Substitutions in a minibinder against a DUF3805 domain-containing protein

The target is a DUF3805 domain-containing protein from Saprospiraceae.

Target sequence: MRNYKSTHIQYQIPKDYLNKVNIVSTMPTLVIIAEQSPEQNLFLHKILASVQLVDQQNTSIEILKKDQVLNFNLLNLKSTQEIIAFGIEPNQFMLNGFELKHHIYEFEGLKWLFCYEIQTYQTDETKKRQLWNALKALKQLK

Starting binder sequence: MREYIESLTFKQIYQIIILIVRGKYNPGDEEAQAVLNQFSEDDIEYLGELAFEYLDEEDEEEENQ

Modelled complex:
Amino acid sequence: MRNYKSTHIQYQIPKDYLNKVNIVSTMPTLVIIAEQSPEQNLFLHKILASVQLVDQQNTSIEILKKDQVLNFNLLNLKSTQEIIAFGIEPNQFMLNGFELKHHIYEFEGLKWLFCYEIQTYQTDETKKRQLWNALKALKQLK
Amino acid sequence: MREYIESLTFKQIYQIIILIVRGKYNPGDEEAQAVLNQFSEDDIEYLGELAFEYLDEEDEEEENQ
């Protein structure tokens, strides 16, 4: 049985909507990232391609700045089945209880995977292998 | 097929994966469809495994234009 340590998962409404971001996605996979360099973006695309996730084909890639908050209930995600976040904390999604990296959470009909910021995987082989195992599990690959 | 795939550079593998996904999501793309149809699902997963294994590898053929 897979368990997370949080007591429960729930919505958390922020007091300030001024930095809200609207994201529209018709792609099955939505990838949300912190701001990254062009080199880091290329590395991200290579990681995604390894599990057959390709920008503008089956994947939308969106940037969420550190001072921005995203209310996923206000997003147009009708076709989206999973969200993968690199370097984004769950409270930026107004969520509480998503404490584990590389753990697949199921919430509100979506699969959620929270990952370290992309540059972590350029230098940390252990975390890179954990990411690989999580991505394979998310996409149900052997 | 595995021997062929193992002979490829990372850049070639990455481009093949891009075309495969394009073919899956764009039925009218004849170029991408032709590439997609050459590989079984097992081959496609193997391409991904190799792509991940060699993520940091730089291609020998580089600067073009």
């Amino acid at each position: 049985m897979r368990n997370y340590k949080s007591t429960h998962i729930q919505y958390q409404i922020p007091k300030d909507y001024l930095n809200k971001v609207n994201i529209v996605s018709t792609m099955p996979t939505l990838v949300i990232i912190a701001e990254q360099s062009p080199e880091q973006n290329l590395f991200l695309h290579k990681i995604l391609a390894s599990v057959q996730l390709v920008d503008q084909q089956n994947t939308s890639i969106e940037i969420l700045k550190k001072d921005q908050v995203l209310n996923f209930n206000l997003l147009n995600l009708k076709s989206t089945q999973e969200i993968i976040a690199f370097g984004i904390e769950p409270n930026q999604f107004m969520l509480n209880g998503f404490e584990l990296k590389h753990h697949i959470y199921e919430f509100e009909g979506l699969k959620w995977l929270f990952c370290y910021e992309i540059q972590t995987y350029q230098t940390d082989e252990t975390k890179k292998r954990q990411l690989w195992n999580a991505l394979k599990a998310l996409k149900q690959l052997k | 097929m595995r021997e062929y795939i193992e002979s490829l550079t990372f850049k070639q593998i990455y481009q093949i994966i891009i075309l495969i996904v394009r073919g899956k999501y764009n039925p009218g793309d004849e170029e991408a469809q032709a590439v997609l149809n050459q590989f079984s699902e097992d081959d496609i997963e193997y391409l991904g495994e190799l792509a991940f294994e060699y993520l940091d590898e730089e291609d020998e053929e580089e600067e073009n234009q």

All structures and binding effects described here are computed predictions, not experimental measurements.

The first candidate makes E45D and G48R in the starting design, our initial template. Binder E45 rests against target L141, while G48 only grazes target S50 and W132. Predicted affinity falls. R48 reaches target S50, V51, Q52 and L141, but D45 has no stable partner, and binder V21 and I44 lose target Q57 and Q52, respectively. The arginine may make its contacts at the expense of existing ones.

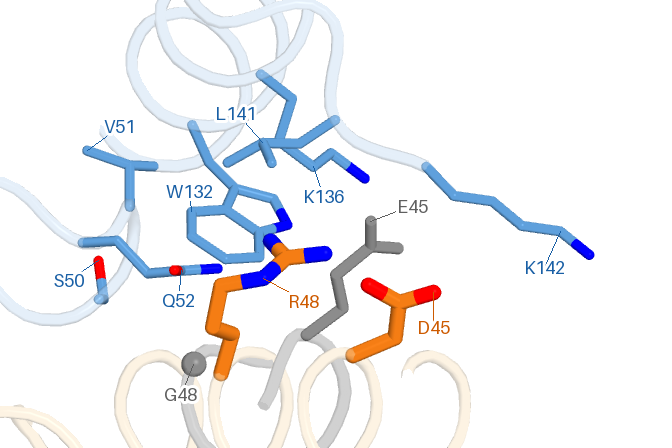
G48R and E45D near target S50, Q52 and L141, with old side chains gray, new ones orange and target residues blue. Dashes in these pictures mark polar contacts in a single prediction; only those that persist from model to model count as bonds in the text.

Next, L55A and D56F alter a binder loop, where L55 lies against target F43, K46 and I47, and D56 forms a salt bridge with target K128 close to the like-charged E125. Predicted binding is about the same, and the template stays. A55 keeps only target K46, while F56 meets target F43, I47, Y121 and K128. The ring plausibly makes up for the lost leucine packing and salt bridge.

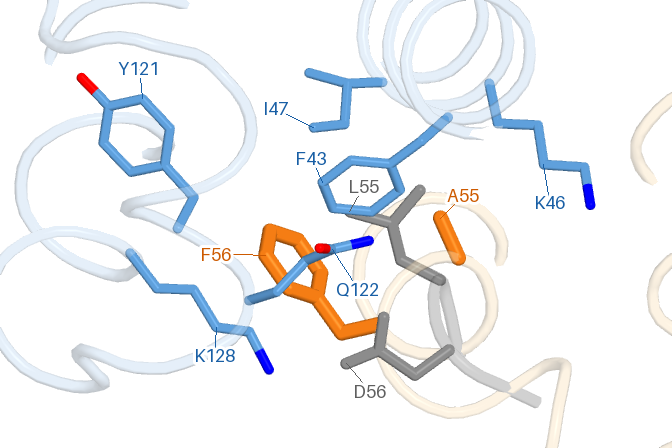
D56F and L55A beside target F43, K46, I47, Y121 and K128.

In binder helix 2, R22E and K24R replace an arginine touching target Q57 and a lysine hydrogen-bonded to target Q52. The pair is predicted to weaken binding. Each new side chain only brushes its glutamine, and either loosened contact could be responsible.

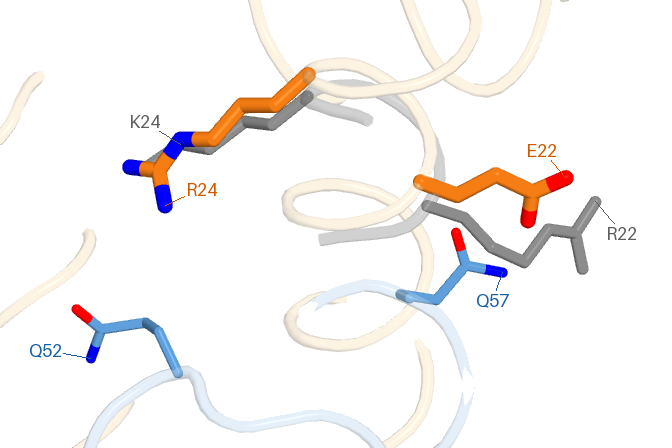
R22E and K24R with target Q52 and Q57.

G48S and F52N change binder helix 4, at the glycine near target S50 and the phenylalanine lying against target S50, K128 and W132. The predicted loss is large. S48 hydrogen-bonds to target Q52 and the S50 backbone, and binder E58 gains a salt bridge to target K46, but N52 retains only target W132. The added polar contacts apparently cannot replace an aromatic ring, although the serine may carry its own cost.

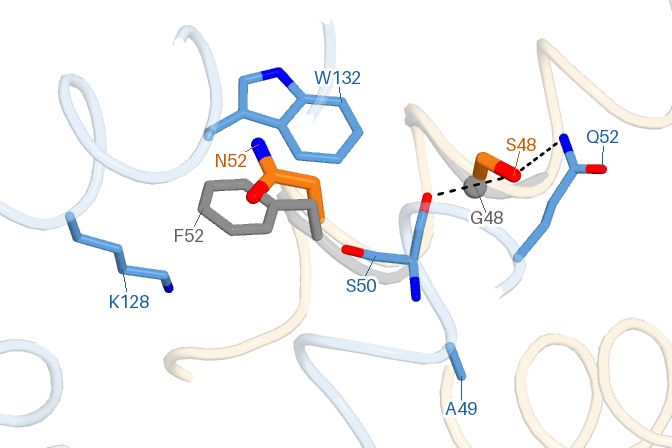
F52N and G48S among target S50, Q52, K128 and W132.

I44K, G48A and E49K come together in the same helix. Binder I44 touches target Q52, G48 skims target S50 and W132, and E49 leans on that tryptophan. Predicted affinity falls sharply. None of the new residues makes more than glancing contact, so lost packing is a possible cause, and the alanine methyl adds nothing evident in return.

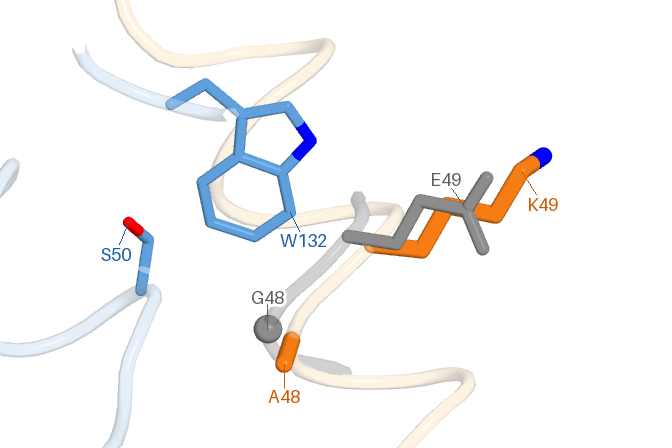
G48A and E49K opposite target S50 and W132.

Another candidate pairs K24R with D56F, revisiting the binder's hydrogen bond to target Q52 and its salt bridge to target K128. Predicted affinity holds level, and neither substitution is kept. R24 preserves the hydrogen bond this time, and F56 contacts target F43, Y121, Q122 and K128. Phenylalanine seems an even trade for aspartate, and the tolerance of R24 casts suspicion on R22E in the earlier pair.

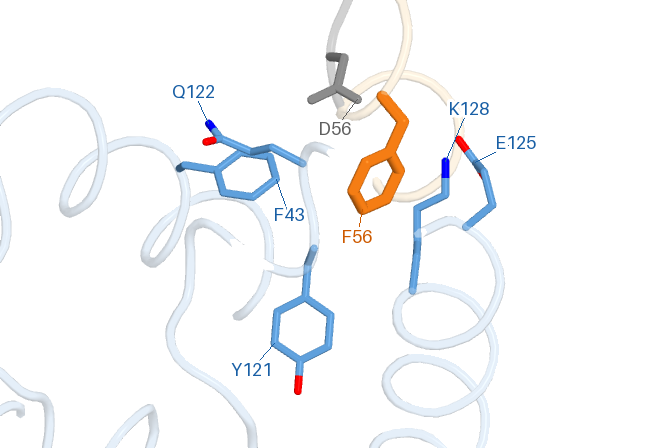
D56F with target F43, Y121, Q122, E125 and K128.

N26M, E49D and F52Y alter the binder's hydrogen bond to target Q57, its glutamate on target W132, and its ring against target S50, K128 and W132. Together they are predicted to impair binding severely. The binder cannot be placed reliably on the target, so there are no trustworthy contacts to explain the result.

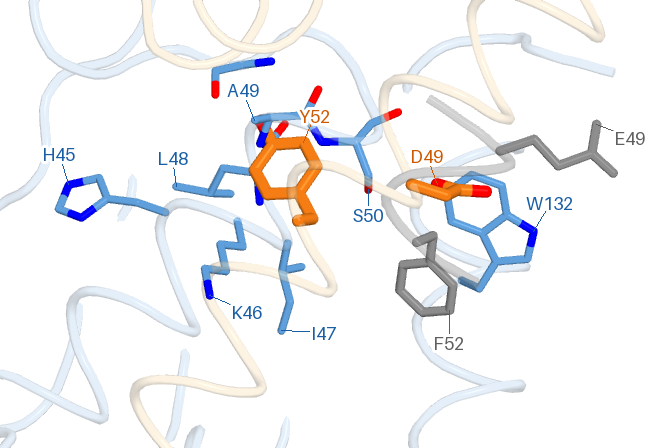
F52Y and E49D, overlaid on the template's pose, near target I47, S50 and W132.

With R22P and E49Q, the binder contacts at stake are those to target Q57 and W132, respectively. A large predicted loss follows. P22 only grazes target Q57 and N58, Q49 scarcely meets target S50 and W132, and binder V21 loses target Q57. Proline lacks a backbone amide hydrogen and may distort helix 2, though the weakened tryptophan contact could also matter.

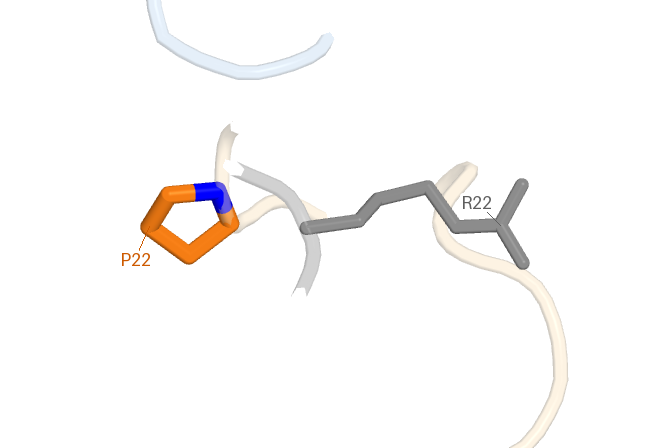
R22P, with the old binder overlaid on the new pose and no target residue close enough to draw.

Y14A and E45R replace the binder tyrosine lying across target K46 and A49 and the glutamate against target L141. Predicted affinity falls steeply. A14 makes no lasting contact, and R45 meets target K142 instead of L141. Stripping a broad ring from the target helix is a likely cost, but it cannot be separated from the charge reversal.

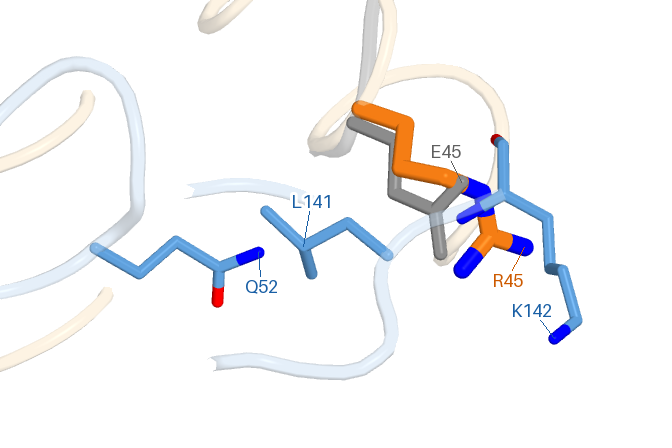
E45R near target Q52, L141 and K142.

Y25Q and A51H involve binder residues that touch target N58 and S50, respectively. There is little predicted change, so the template stands. Q25 contacts target Q57 and N58. H51 lies against target K46 and hydrogen-bonds to its backbone and to target S50, which also bonds to the backbone of binder F52. Position 51 evidently has room, but the new hydrogen bonds may only repay the cost of shedding water.

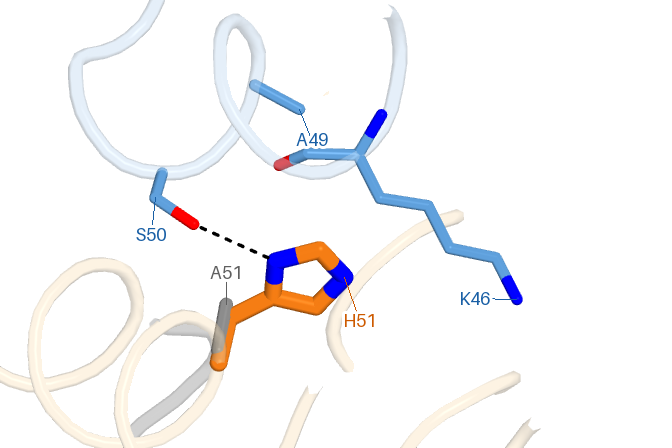
A51H beside target K46, A49 and S50.

The next candidate combines I17M, R22Y and E49V, at binder residues resting on target A49, Q57 and W132, in that order. It is predicted to impair binding. M17 trades target A49 for Q52, Y22 stays on target Q57, and V49 hardly reaches target W132. The loss may reflect poorer packing at either the alanine or the tryptophan.

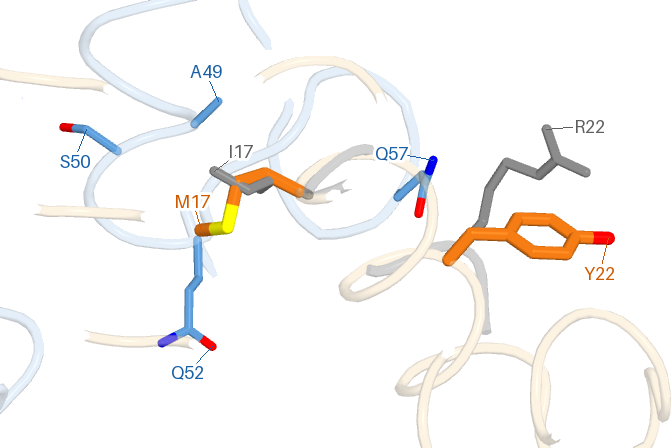
I17M and R22Y with target A49, S50, Q52 and Q57.

I44K and A51F replace the binder isoleucine on target Q52 and the alanine on target S50. Predicted affinity is essentially unmoved, and the pair is not adopted. K44 largely lets go of target Q52, while F51 spans target K46 and S50. Either both changes are mild, or extra packing at 51 offsets a loss at 44.

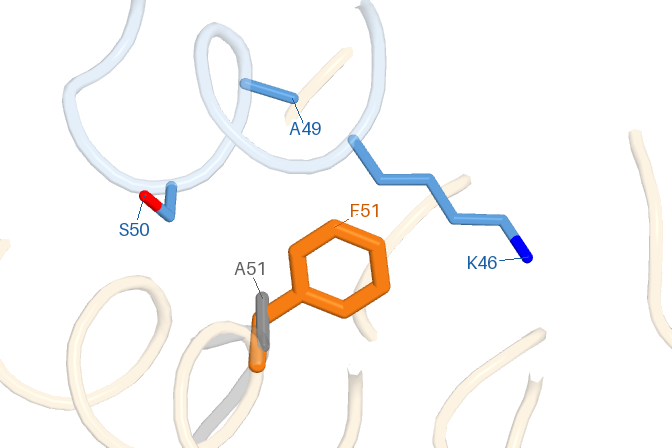
A51F alongside target K46, A49 and S50.

K24R, Y25E and A51L arrive together. In the template, binder K24 hydrogen-bonds to target Q52, Y25 touches target N58, and A51 touches target S50. The combination is predicted to strengthen binding and becomes the template. R24 keeps the hydrogen bond, E25 moves to target Q57, and L51 covers target K46, A49 and S50. Binder Y14 also gains target H45, and binder L55 gains target K128. Leucine may fit this helical surface particularly well, but no candidate isolates its contribution.

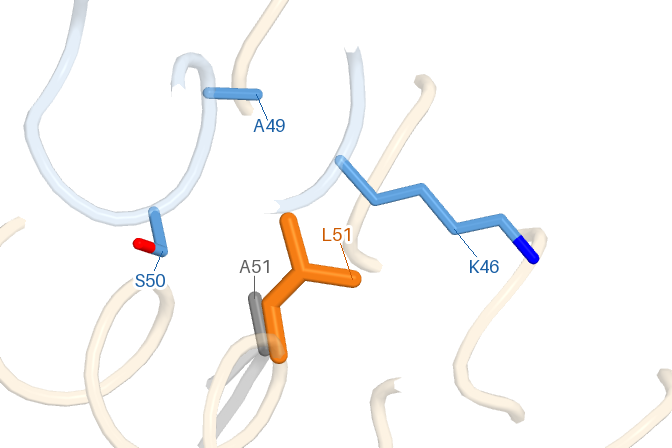
A51L facing target K46, A49 and S50.

On this template, R22M and E25K change binder residues touching target Q57, and L55I changes the leucine against target F43, K46, I47 and K128. Predicted affinity falls. M22 and K25 both still meet target Q57, the lysine bonding to its backbone, but I55 loses target K128. Binder N26 also loses its hydrogen bond, and binder Y14 and L51 lose target H45 and K46, respectively. These scattered losses seem to outweigh new contacts from binder I17 to target Q52 and binder E45 to target K142.

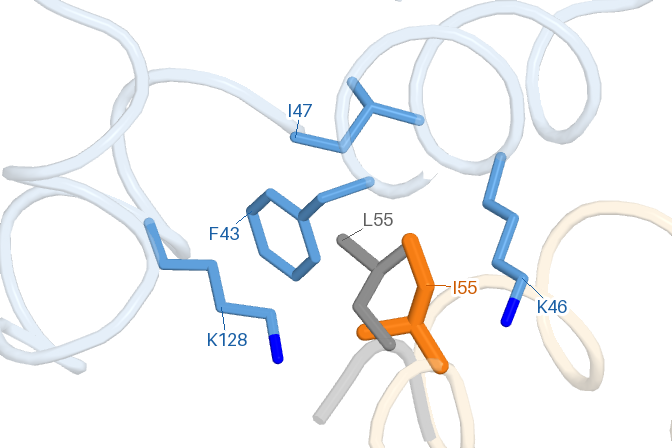
L55I among target F43, K46, I47 and K128.

I18V and D56W come next. Binder I18 touches target V54, while D56, which lacks its salt bridge in this template, still sits near the negative charge of target E125. The result is a predicted gain, and both substitutions join the template. V18 keeps target V54. W56 settles against target F43, Y121 and Q122 and hydrogen-bonds to the Y121 backbone, while binder L55 gives up target F43 and K128. Tryptophan removes a repulsion and offers a hydrogen-bond donor that phenylalanine lacks, which could explain the gain, although I18V and the changed template may contribute.

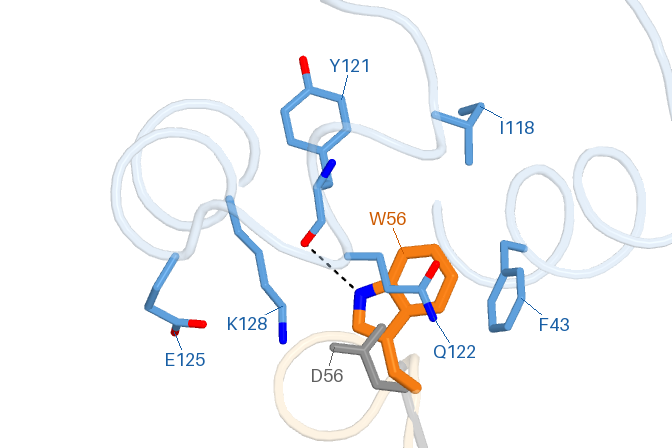
D56W with target F43, Y121, Q122, E125 and K128.

V21L enlarges the binder valine nestled among target Q52, V54 and Q57, and E25D shortens the glutamate on target Q57. This is predicted to weaken binding greatly. L21 loses that glutamine and D25 only skims it. Further along the helix, binder Y14 loses target H45 and K46, and binder I17 loses target A49. The larger leucine may lever helix 2 out of position, with the shorter acid a possible added cost.

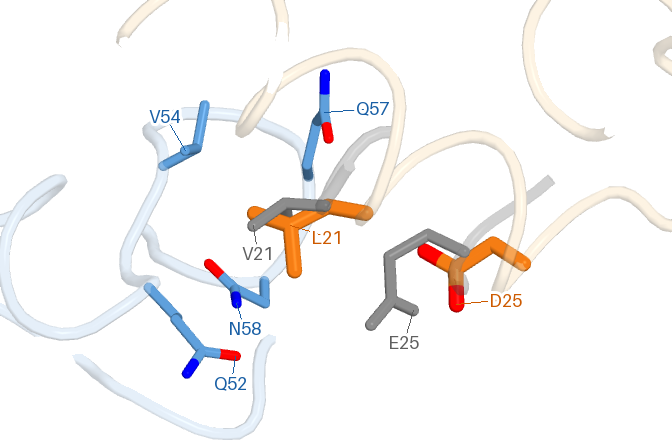
V21L and E25D near target Q52, V54, Q57 and N58.

Y14L, E45K and L51V replace the binder ring on target H45, K46 and A49, the glutamate on target L141, and the leucine on target K46, A49 and S50. Predicted affinity falls a long way. L14 makes only faint contact, K45 has no steady partner, and V51 keeps just target S50. Binder R24 loses its hydrogen bond, and binder F52 loses the contacts with target I47 and L131 that it has in the template. Smaller side chains at 14 and 51 probably cover the target helix too poorly, even though binder F10 and L55 pick up contacts there.

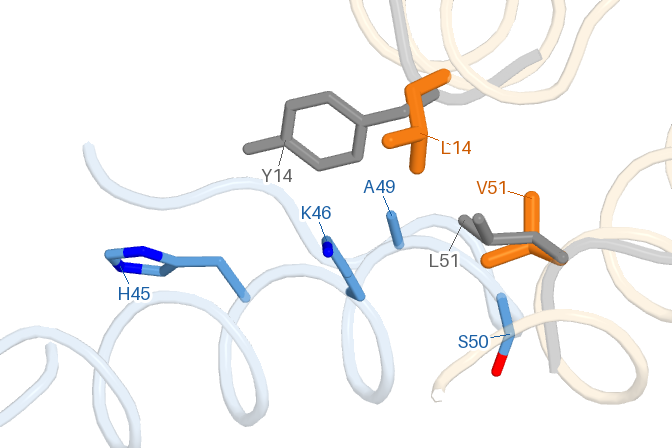
L51V and Y14L opposite target H45, K46, A49 and S50.

R22S, R24H and L51V alter the binder's arginine on target Q57, its hydrogen bond to target Q52, and its leucine across target K46, A49 and S50. The predicted loss is again large. The S22 backbone bonds to target Q57, but binder N26 no longer does, H24 finds no stable partner, and V51 misses target A49. Reduced reach may be the common problem, and valine is also less suited to a helix than leucine.

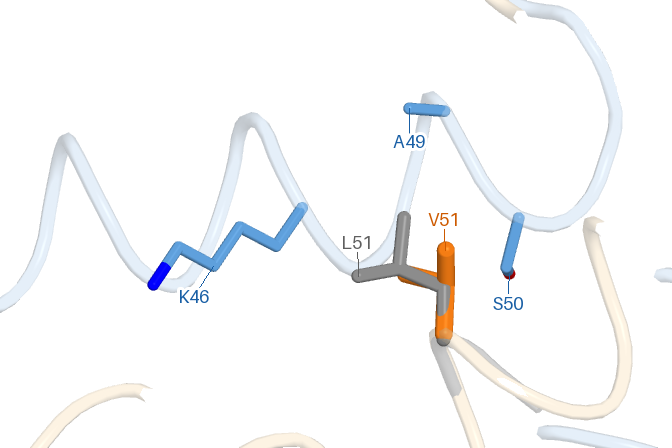
L51V beside target K46, A49 and S50.

E25H and E49S replace the binder glutamates against target Q57 and W132. Predicted binding stays about level, and the template is retained. H25 touches target Q57 and N58, and S49 still lies against target W132. Neither negative charge appears essential, so at position 49 keeping the tryptophan contact may matter more.

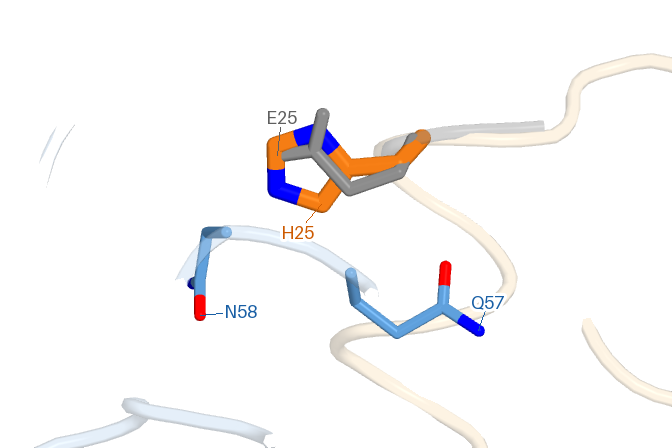
E25H with target Q57 and N58.

The best design overall carries I18V, K24R, Y25E, A51L and D56W. It is predicted to bind more strongly than the starting design, and its interface is modelled with confidence.

Final binder sequence: MREYIESLTFKQIYQIIVLIVRGRENPGDEEAQAVLNQFSEDDIEYLGELLFEYLWEEDEEEENQ

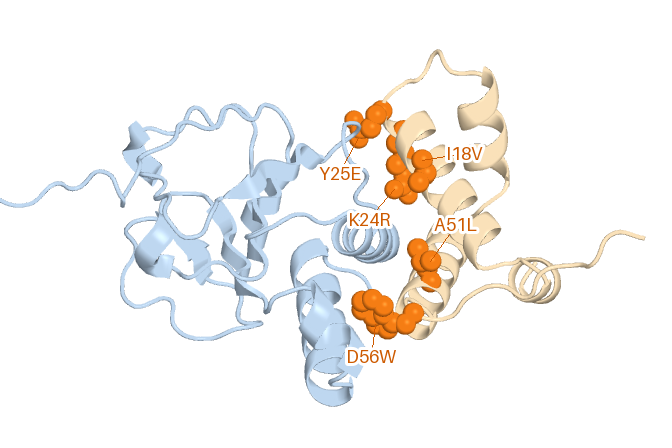
The whole final complex, with the target pale blue, the binder pale orange and side chains that differ from the start as orange spheres.

The predictions favor a binder that covers the target helix from F43 to S50 with substantial nonpolar side chains: binder Y14, I17, L51, F52 and L55, with F52 also reaching target K128, L131 and W132. At binder position 56 they favor tryptophan, which combines packing with a hydrogen bond to the target Y121 backbone. Against target V54, compact branched residues suit binder positions 18 and 21. Nearby, the favored design hydrogen-bonds through binder R24 to target Q52 and through binder N26 to target Q57, and keeps binder R22 on target Q57 and binder E45 on target L141. Binder positions 25 and 49 allow some variety where their contacts survive.

The predictions argue against shrinking binder Y14, replacing F52, enlarging V21 or G48, and placing proline at 22 or valine at 51, and extra hydrogen bonds alone do not assure a predicted gain. Because every candidate combines substitutions, these preferences are inferences from the pattern across candidates.